Mutations in a minibinder against an AIG2-like gamma-glutamylcyclotransferase domain protein

Target sequence: MKDTILLFTYGTLQELDIQLELFGRELSGEPDSLNGYRLSDKKIMGRYKVIHETGAPEDRLDGVCYTLTFQELLDTDTYEGEAYKRILVTLASGKKAWVYVENSI

Starting binder sequence: SVTDARFFRSVLERLRPKMTPEIRAEFERFLAARGVPFDNPTLADVASLSEADIQALLDLFEKRFGRVH

Modelled complex:
Amino acid sequence: MKDTILLFTYGTLQELDIQLELFGRELSGEPDSLNGYRLSDKKIMGRYKVIHETGAPEDRLDGVCYTLTFQELLDTDTYEGEAYKRILVTLASGKKAWVYVENSI
Amino acid sequence: SVTDARFFRSVLERLRPKMTPEIRAEFERFLAARGVPFDNPTLADVASLSEADIQALLDLFEKRFGRVH
Repeated sequence: MKDTILLFTYGTLQELDIQLELFGRELSGEPDSLNGYRLSDKKIMGRYKVIHETGAPEDRLDGVCYTLTFQELLDTDTYEGEAYKRILVTLASGKKAWVYVENSI
Repeated sequence: SVTDARFFRSVLERLRPKMTPEIRAEFERFLAARGVPFDNPTLADVASLSEADIQALLDLFEKRFGRVH
């Protein structure tokens, strides 16, 4: 069985112009949520969203989960750059997906 | 912040190959005036820029290339 590559998004990757530029196609995604996380008050460059783990299971971050190819995941790594890093999480739906978080180290 | 410096450097590295000589000169002049090399700046180089300078550079990126993130 080939592994499915899922990416949970909460920021600019949901925008059509970004998807077309980065992937050459509009992505089809499904709404989902990440429990125990919130949008941070801090933003990178004062503009770009950052999330943080709160430890409170009632906190939830809504977003969209997309299916990507492996090359598309690598291209997303380039887009997110060194300000973000990806981690593997379990979404509220039970799906396992990648999500980008702040690379603060 | 360190994260802002990482973000800026990543954008510069991604966009540098796409620059015309005229656009390159514009960015290089801005950075040189502030003691930052255009080619392969370190995180310390970028972190030396004020927040206002970083925001101005991001605005210039978006003016020349559209959305960068």

The target was a gamma-glutamylcyclotransferase AIG2-like domain-containing protein from Flavobacteriaceae, possibly a single domain of it, and the binder was a 69-residue minibinder. All structures and binding outcomes were predicted from modeled complexes, and none was measured.

Much of the site lay in loops. One target loop offered the hydrophobic I44 and M45 beside R47 and Y48, and met binder helices 1 and 4. Helix 1 also ran past target G81, E82 and A83 and reached the end of the target chain, E102 to I105. In the binder's C-terminal tail, R67 faced the target's acidic E15 and D17, and H69 lay among its Y48, Y79 and Y84. Each step was compared with the reference, meaning the best design so far, initially the starting binder.

Step 1. When R14N and R67S were introduced into the reference, predicted binding was weakened. R14 in helix 1 had only grazed target T78 and Y79, whereas R67 in the tail had formed salt bridges with target E15 and D17. The variant could not be placed reliably, so its contacts were unknown. Losing the charge beside the acidic pair was a plausible cause, but neither mutation was tested alone.

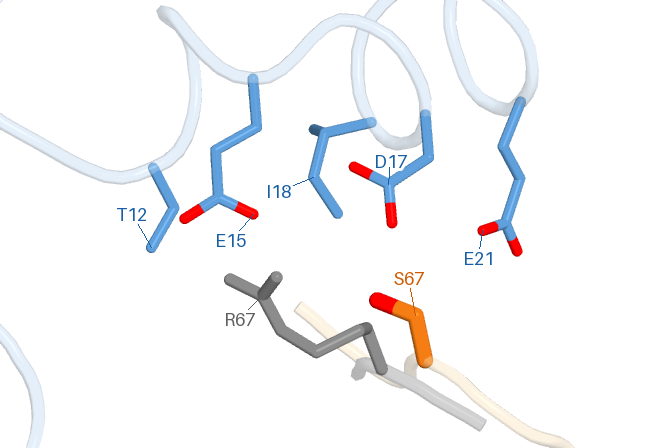
R67S near target E15, D17 and I18, with the old side chain in gray, the new one in orange and target residues in blue. Dashes in these pictures mark polar contacts in a single prediction; some don't hold up in repeat predictions, and the text doesn't count them.

Step 2. The E62V variant was predicted to bind about as well as the reference. E62 in helix 4 had made a salt bridge with target R47 and a hydrogen bond to target Y48, while valine only brushed R47. Those polar contacts therefore appeared dispensable. The reference stayed unchanged.

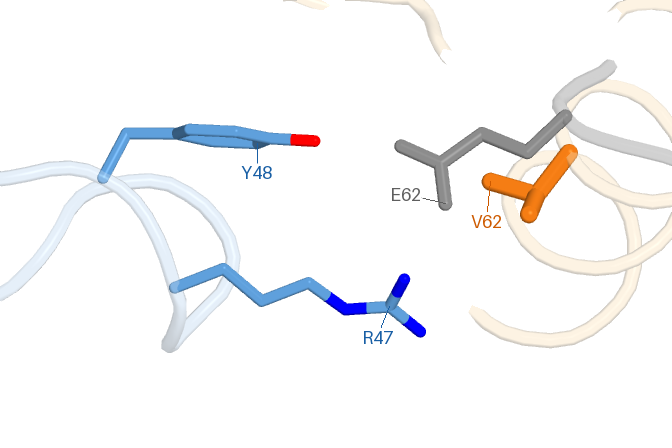
E62V beside target R47 and Y48.

Step 3. The E62F variant was a weaker predicted binder than the reference. It removed the same carboxylate from beside target R47 and Y48, and its placement was uncertain. Since valine had been tolerated, the bulk of the ring was a likelier problem than the missing charge.

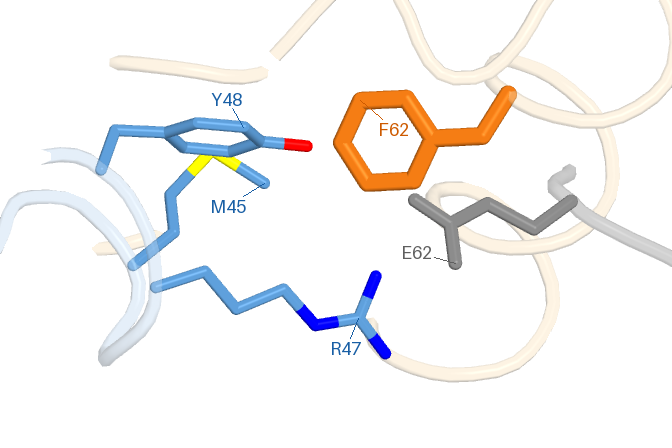
E62F with target M45, R47 and Y48.

Step 4. The variant carrying T3I and F7Y was classed as lowering predicted affinity. In helix 1, T3 had rested against target I44, A83 and E102, and F7 against target I44, M45, Y48 and A83. No dependable model of the new contacts emerged. A tyrosine hydroxyl could be costly in the largely nonpolar surroundings of F7, though this step could not separate the mutations.

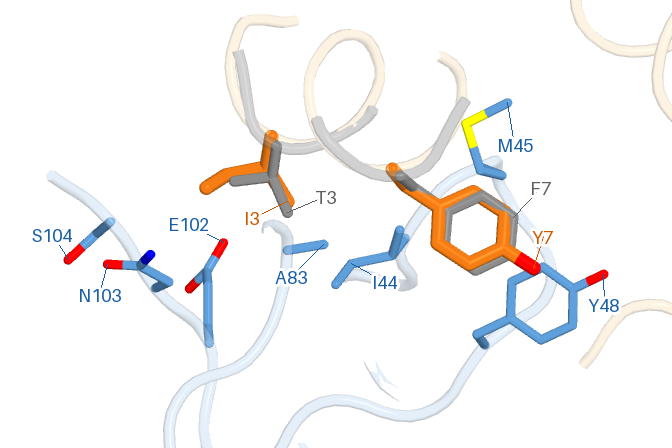
T3I and F7Y among target I44, M45, Y48, A83 and E102.

Step 5. When we introduced T3I alone, predicted binding held steady. Isoleucine gave up the hydrogen bond to target E102, kept the packing against I44, A83 and E102, and reached N103. Binder R6 also gained contact with target I105. T3I was not kept, but its neutrality pointed to F7Y, alone or in combination, as the liability in step 4.

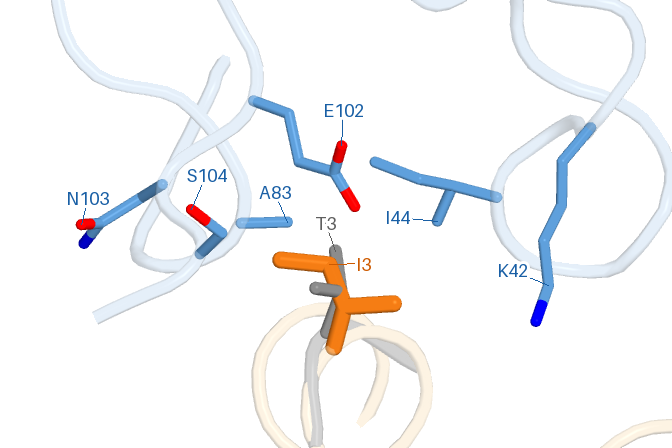
T3I with target I44, A83, E102 and N103.

Step 6. The paired E62V and H69N mutations seemed to hurt predicted binding. H69, the binder's last residue, had nestled among target Y48, Y79 and Y84 and hydrogen-bonded to E80. The variant's position was unresolved. As E62V alone had been neutral, suspicion fell on H69N, since asparagine can form hydrogen bonds but has no ring to lay against tyrosines.

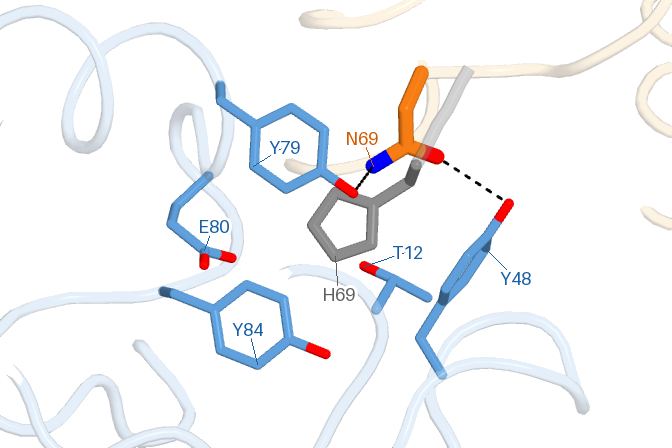
H69N amid target Y48, Y79, E80 and Y84.

Step 7. When F7V and S10T were introduced, modeled binding was weakened. F7 had covered the hydrophobic patch around target I44 and M45. S10, a helical turn along, had sat against target G81 and hydrogen-bonded to the E82 backbone. Valine may have underfilled the patch, or threonine's extra methyl may have crowded the loop, but there was no trustworthy complex to check either idea.

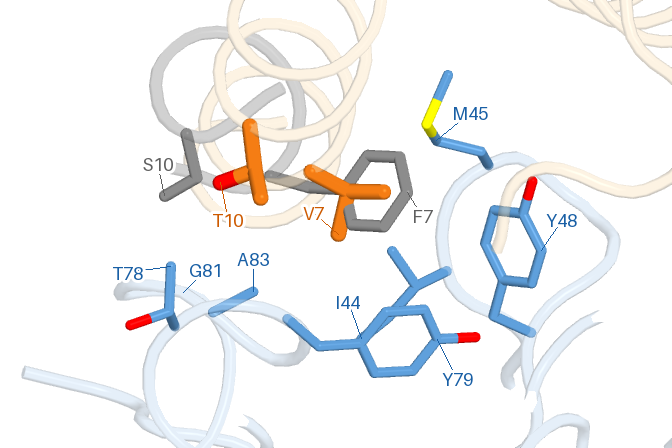
F7V and S10T with target I44, M45, Y48, G81 and A83.

Step 8. The R67K variant bound about as well as the reference in the prediction. Lysine preserved the tail's salt bridges with target E15 and D17 and added contact with I18, suggesting that either positive side chain could serve. The reference retained arginine.

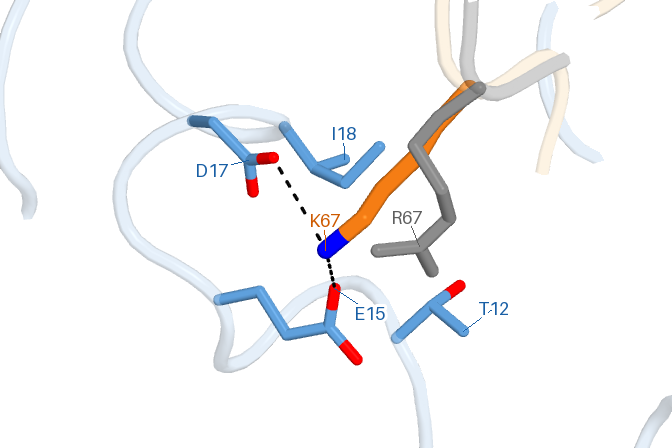
R67K facing target E15, D17 and I18.

Step 9. The variant with R9Y and R14E was computed to be a weaker binder than the reference. In helix 1, R9 had formed a salt bridge with target E82, and R14 had lain at the fringe of target T78 and Y79. The new contacts could not be assigned. Removing two positive charges and adding a negative one plausibly suited this acidic stretch poorly, although each mutation's share was unknown.

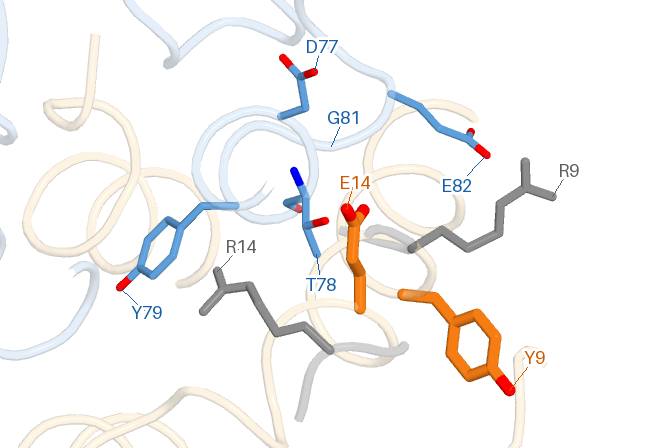
R9Y and R14E alongside target D77, T78, Y79 and E82.

Step 10. Variant I54M was classed as enhancing predicted affinity. Both side chains at this helix 4 position touched target M45, and elsewhere binder S10 gained packing against target E82. Unbranched, flexible methionine may have fitted M45 more comfortably, though the contacts did not establish why. I54M was carried into the reference.

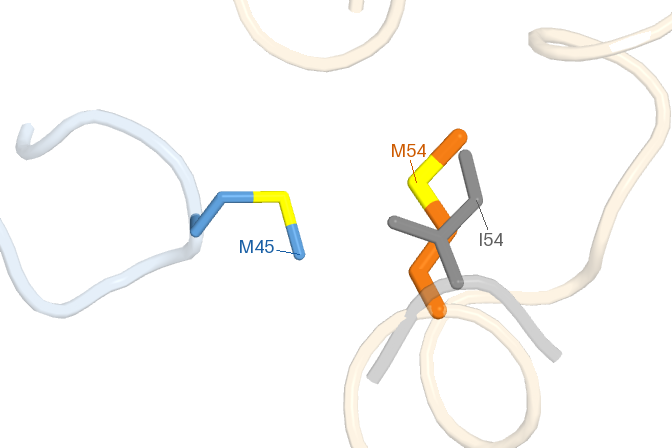
I54M next to target M45.

Step 11. When we introduced R67M, the prediction was looser binding. Arginine had paired with target E15 and D17 and, in this reference, leaned on I18. Methionine lay against target T12, E15 and I18 without salt bridges. Binder S10 also lost its packing on target E82, and gains elsewhere, including a salt bridge from binder K18 to target E21, did not compensate. Together with steps 1 and 8, this argued for a positive charge at position 67.

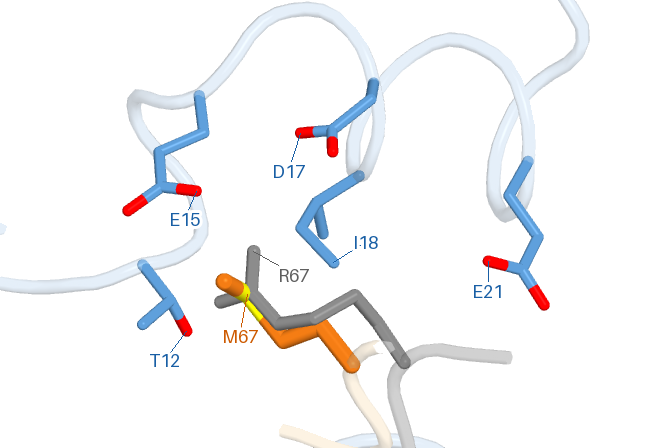
R67M with target T12, E15, D17, I18 and E21.

Step 12. The V68P mutation seemed to hurt modeled binding. Valine in the tail had scarcely reached target Y79, and proline made only glancing contact with Y48 and Y79. Binder R67 lost its contact with target I18, although binder H69 gained packing on target E80 and binder Q55 a backbone hydrogen bond to target R47. Proline's constrained backbone may have strained the tail between R67 and H69.

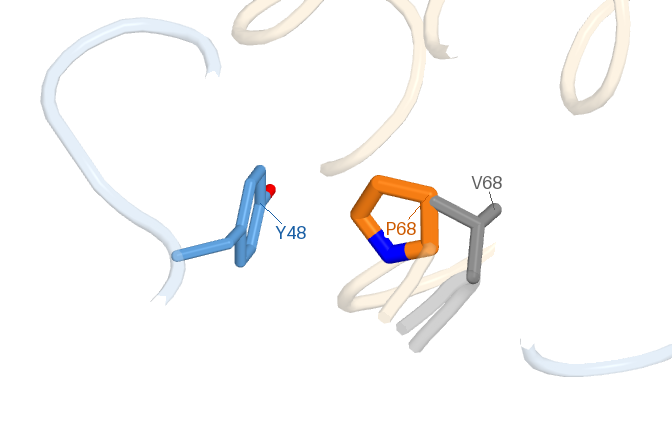
V68P near target Y48.

Step 13. When V68R and H69M were introduced, predicted binding was greatly weakened. V68 had been peripheral, but H69 in this reference made backbone hydrogen bonds to target T12 and Y79 in addition to its tyrosine contacts and its bond to E80. The variant had no reliable binding geometry. Loss of the polar ring was the likelier cause, though an effect of V68R could not be excluded.

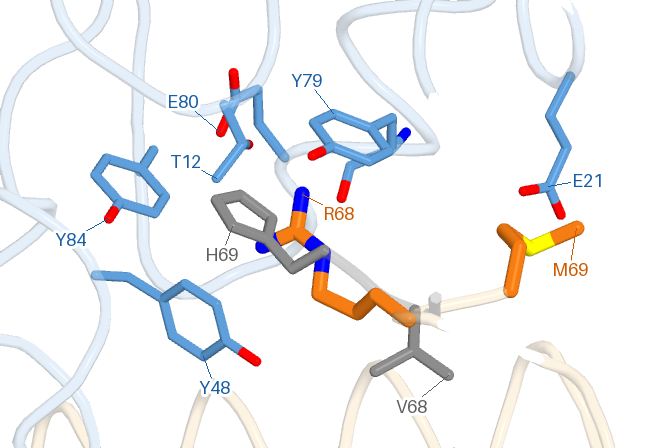
V68R and H69M, laid onto the earlier design's pose, with target T12, E21, Y48, Y79, E80 and Y84.

Step 14. The S10Y variant was predicted to bind far worse. Serine had fitted closely against target G81 and E82. Tyrosine still touched G81 and hydrogen-bonded to the backbone of target T78 and Y79, but no longer rested on E82. The contacts alone did not explain so large a drop; the ring may have been too big for the place where helix 1 approached the loop.

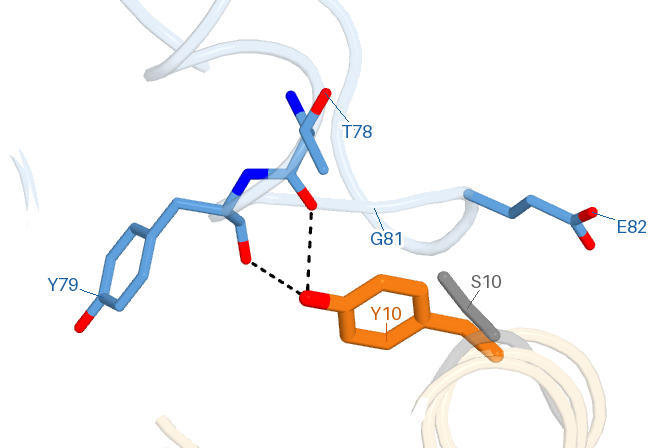
S10Y beside target T78, Y79, G81 and E82.

Step 15. The H69D variant was a far weaker predicted binder than the reference. It could not be positioned with confidence, but as a single mutation it isolated the importance of position 69. Aspartate removed the ring from among target Y48, Y79 and Y84, and would probably be repelled by target E80, histidine's hydrogen-bond partner.

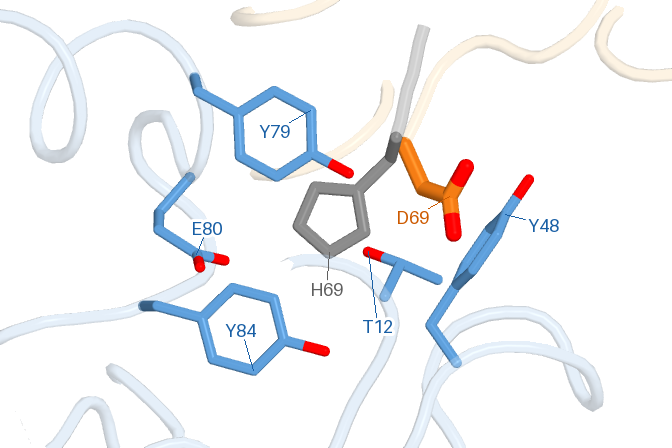
H69D with target T12, Y48, Y79, E80 and Y84.

Step 16. Variant R6K was classed as raising predicted affinity. Arginine in helix 1 had lain against target E82 and hydrogen-bonded to the I105 backbone. Lysine kept these contacts and added packing on target A83 and a hydrogen bond to the N103 backbone. Its compact amine may have fitted this corner better, though arginine had also reached N103 in the starting design. R6K joined I54M in the reference.

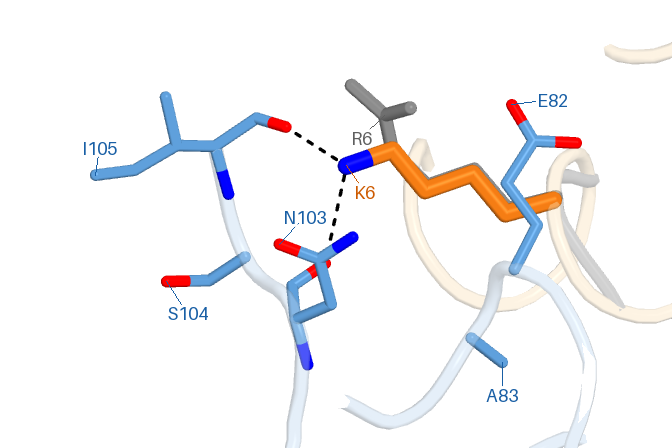
R6K among target E82, A83, N103 and I105.

Step 17. When we introduced D4Q, computed binding became looser. Like aspartate, glutamine near the start of helix 1 touched target M45 and hydrogen-bonded to its backbone. The losses came elsewhere: binder K6 and F7 left target A83, and binder Q55 lost its bond to the target M45 backbone. The longer, neutral side chain may have shifted the seating of the helix.

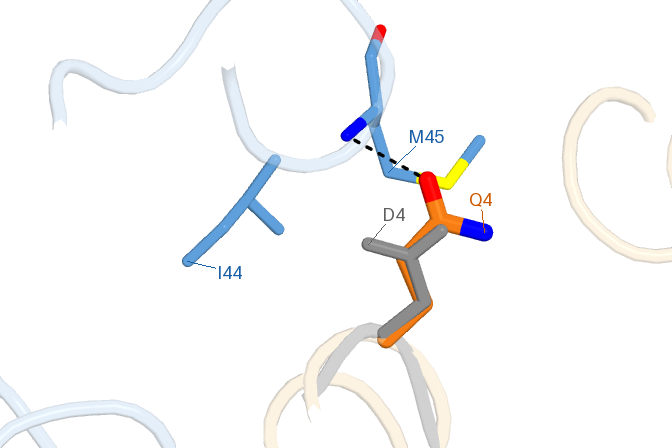
D4Q beside target I44 and M45.

Step 18. The combined F8L and Q55Y mutations seemed to help predicted binding. Leucine in helix 1 touched target M45, as phenylalanine had. In helix 4, Q55 had hydrogen-bonded to target R47 and the M45 backbone, whereas tyrosine lay against M45. Binder M54 lost contact with that residue. The gain might have reflected better packing around the target methionine, but neither mutation could be credited alone. Both were kept.

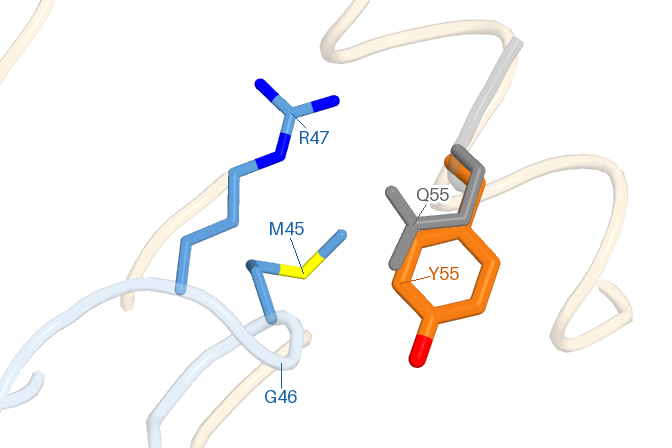
Q55Y with target M45, G46 and R47.

The best design carried R6K, F8L, I54M and Q55Y. It was predicted to bind far better than the starting binder, and its interface was modeled with confidence.

Final binder sequence: SVTDAKFLRSVLERLRPKMTPEIRAEFERFLAARGVPFDNPTLADVASLSEADMYALLDLFEKRFGRVH

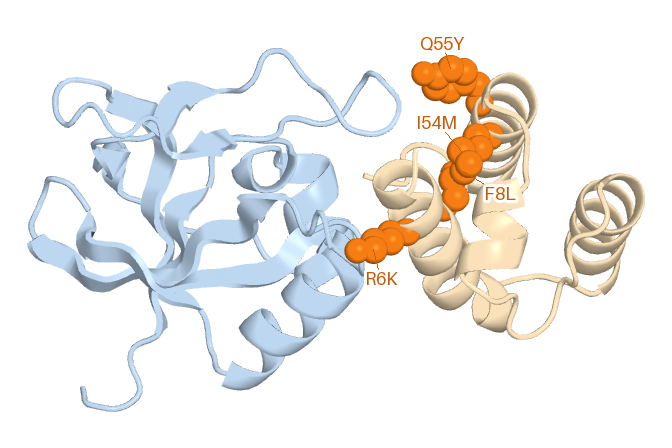
The whole final complex, with the target in pale blue, the binder in pale orange and side chains that differ from the start as orange spheres.

Overall, the predictions favored a binder that surrounded target M45 with nonpolar and aromatic side chains, here F7, L8, Y55 and L58, with D4 bonding to its backbone. Methionine was preferred to isoleucine at binder position 54, although its direct contact did not persist. Along the target's G81 to A83 loop, the favored arrangement was lysine at 6 and a small serine at 10, with R9 paired to target E82. The tail did best with a positive charge at 67 for target E15 and D17, and histidine at 69 for the target's tyrosines and E80. Binder D59 and E62 paired with target R47, though position 62 tolerated valine, as position 3 did isoleucine.

The predictions ran most strongly against tyrosine at 10 and aspartate at 69, and every variant that replaced H69 fared worse. They also disfavored glutamine at 4, phenylalanine at 62, methionine at 67 and proline at 68. The case for preserving binder F7, R9 and R14 was less direct, because they were only ever changed in paired mutations.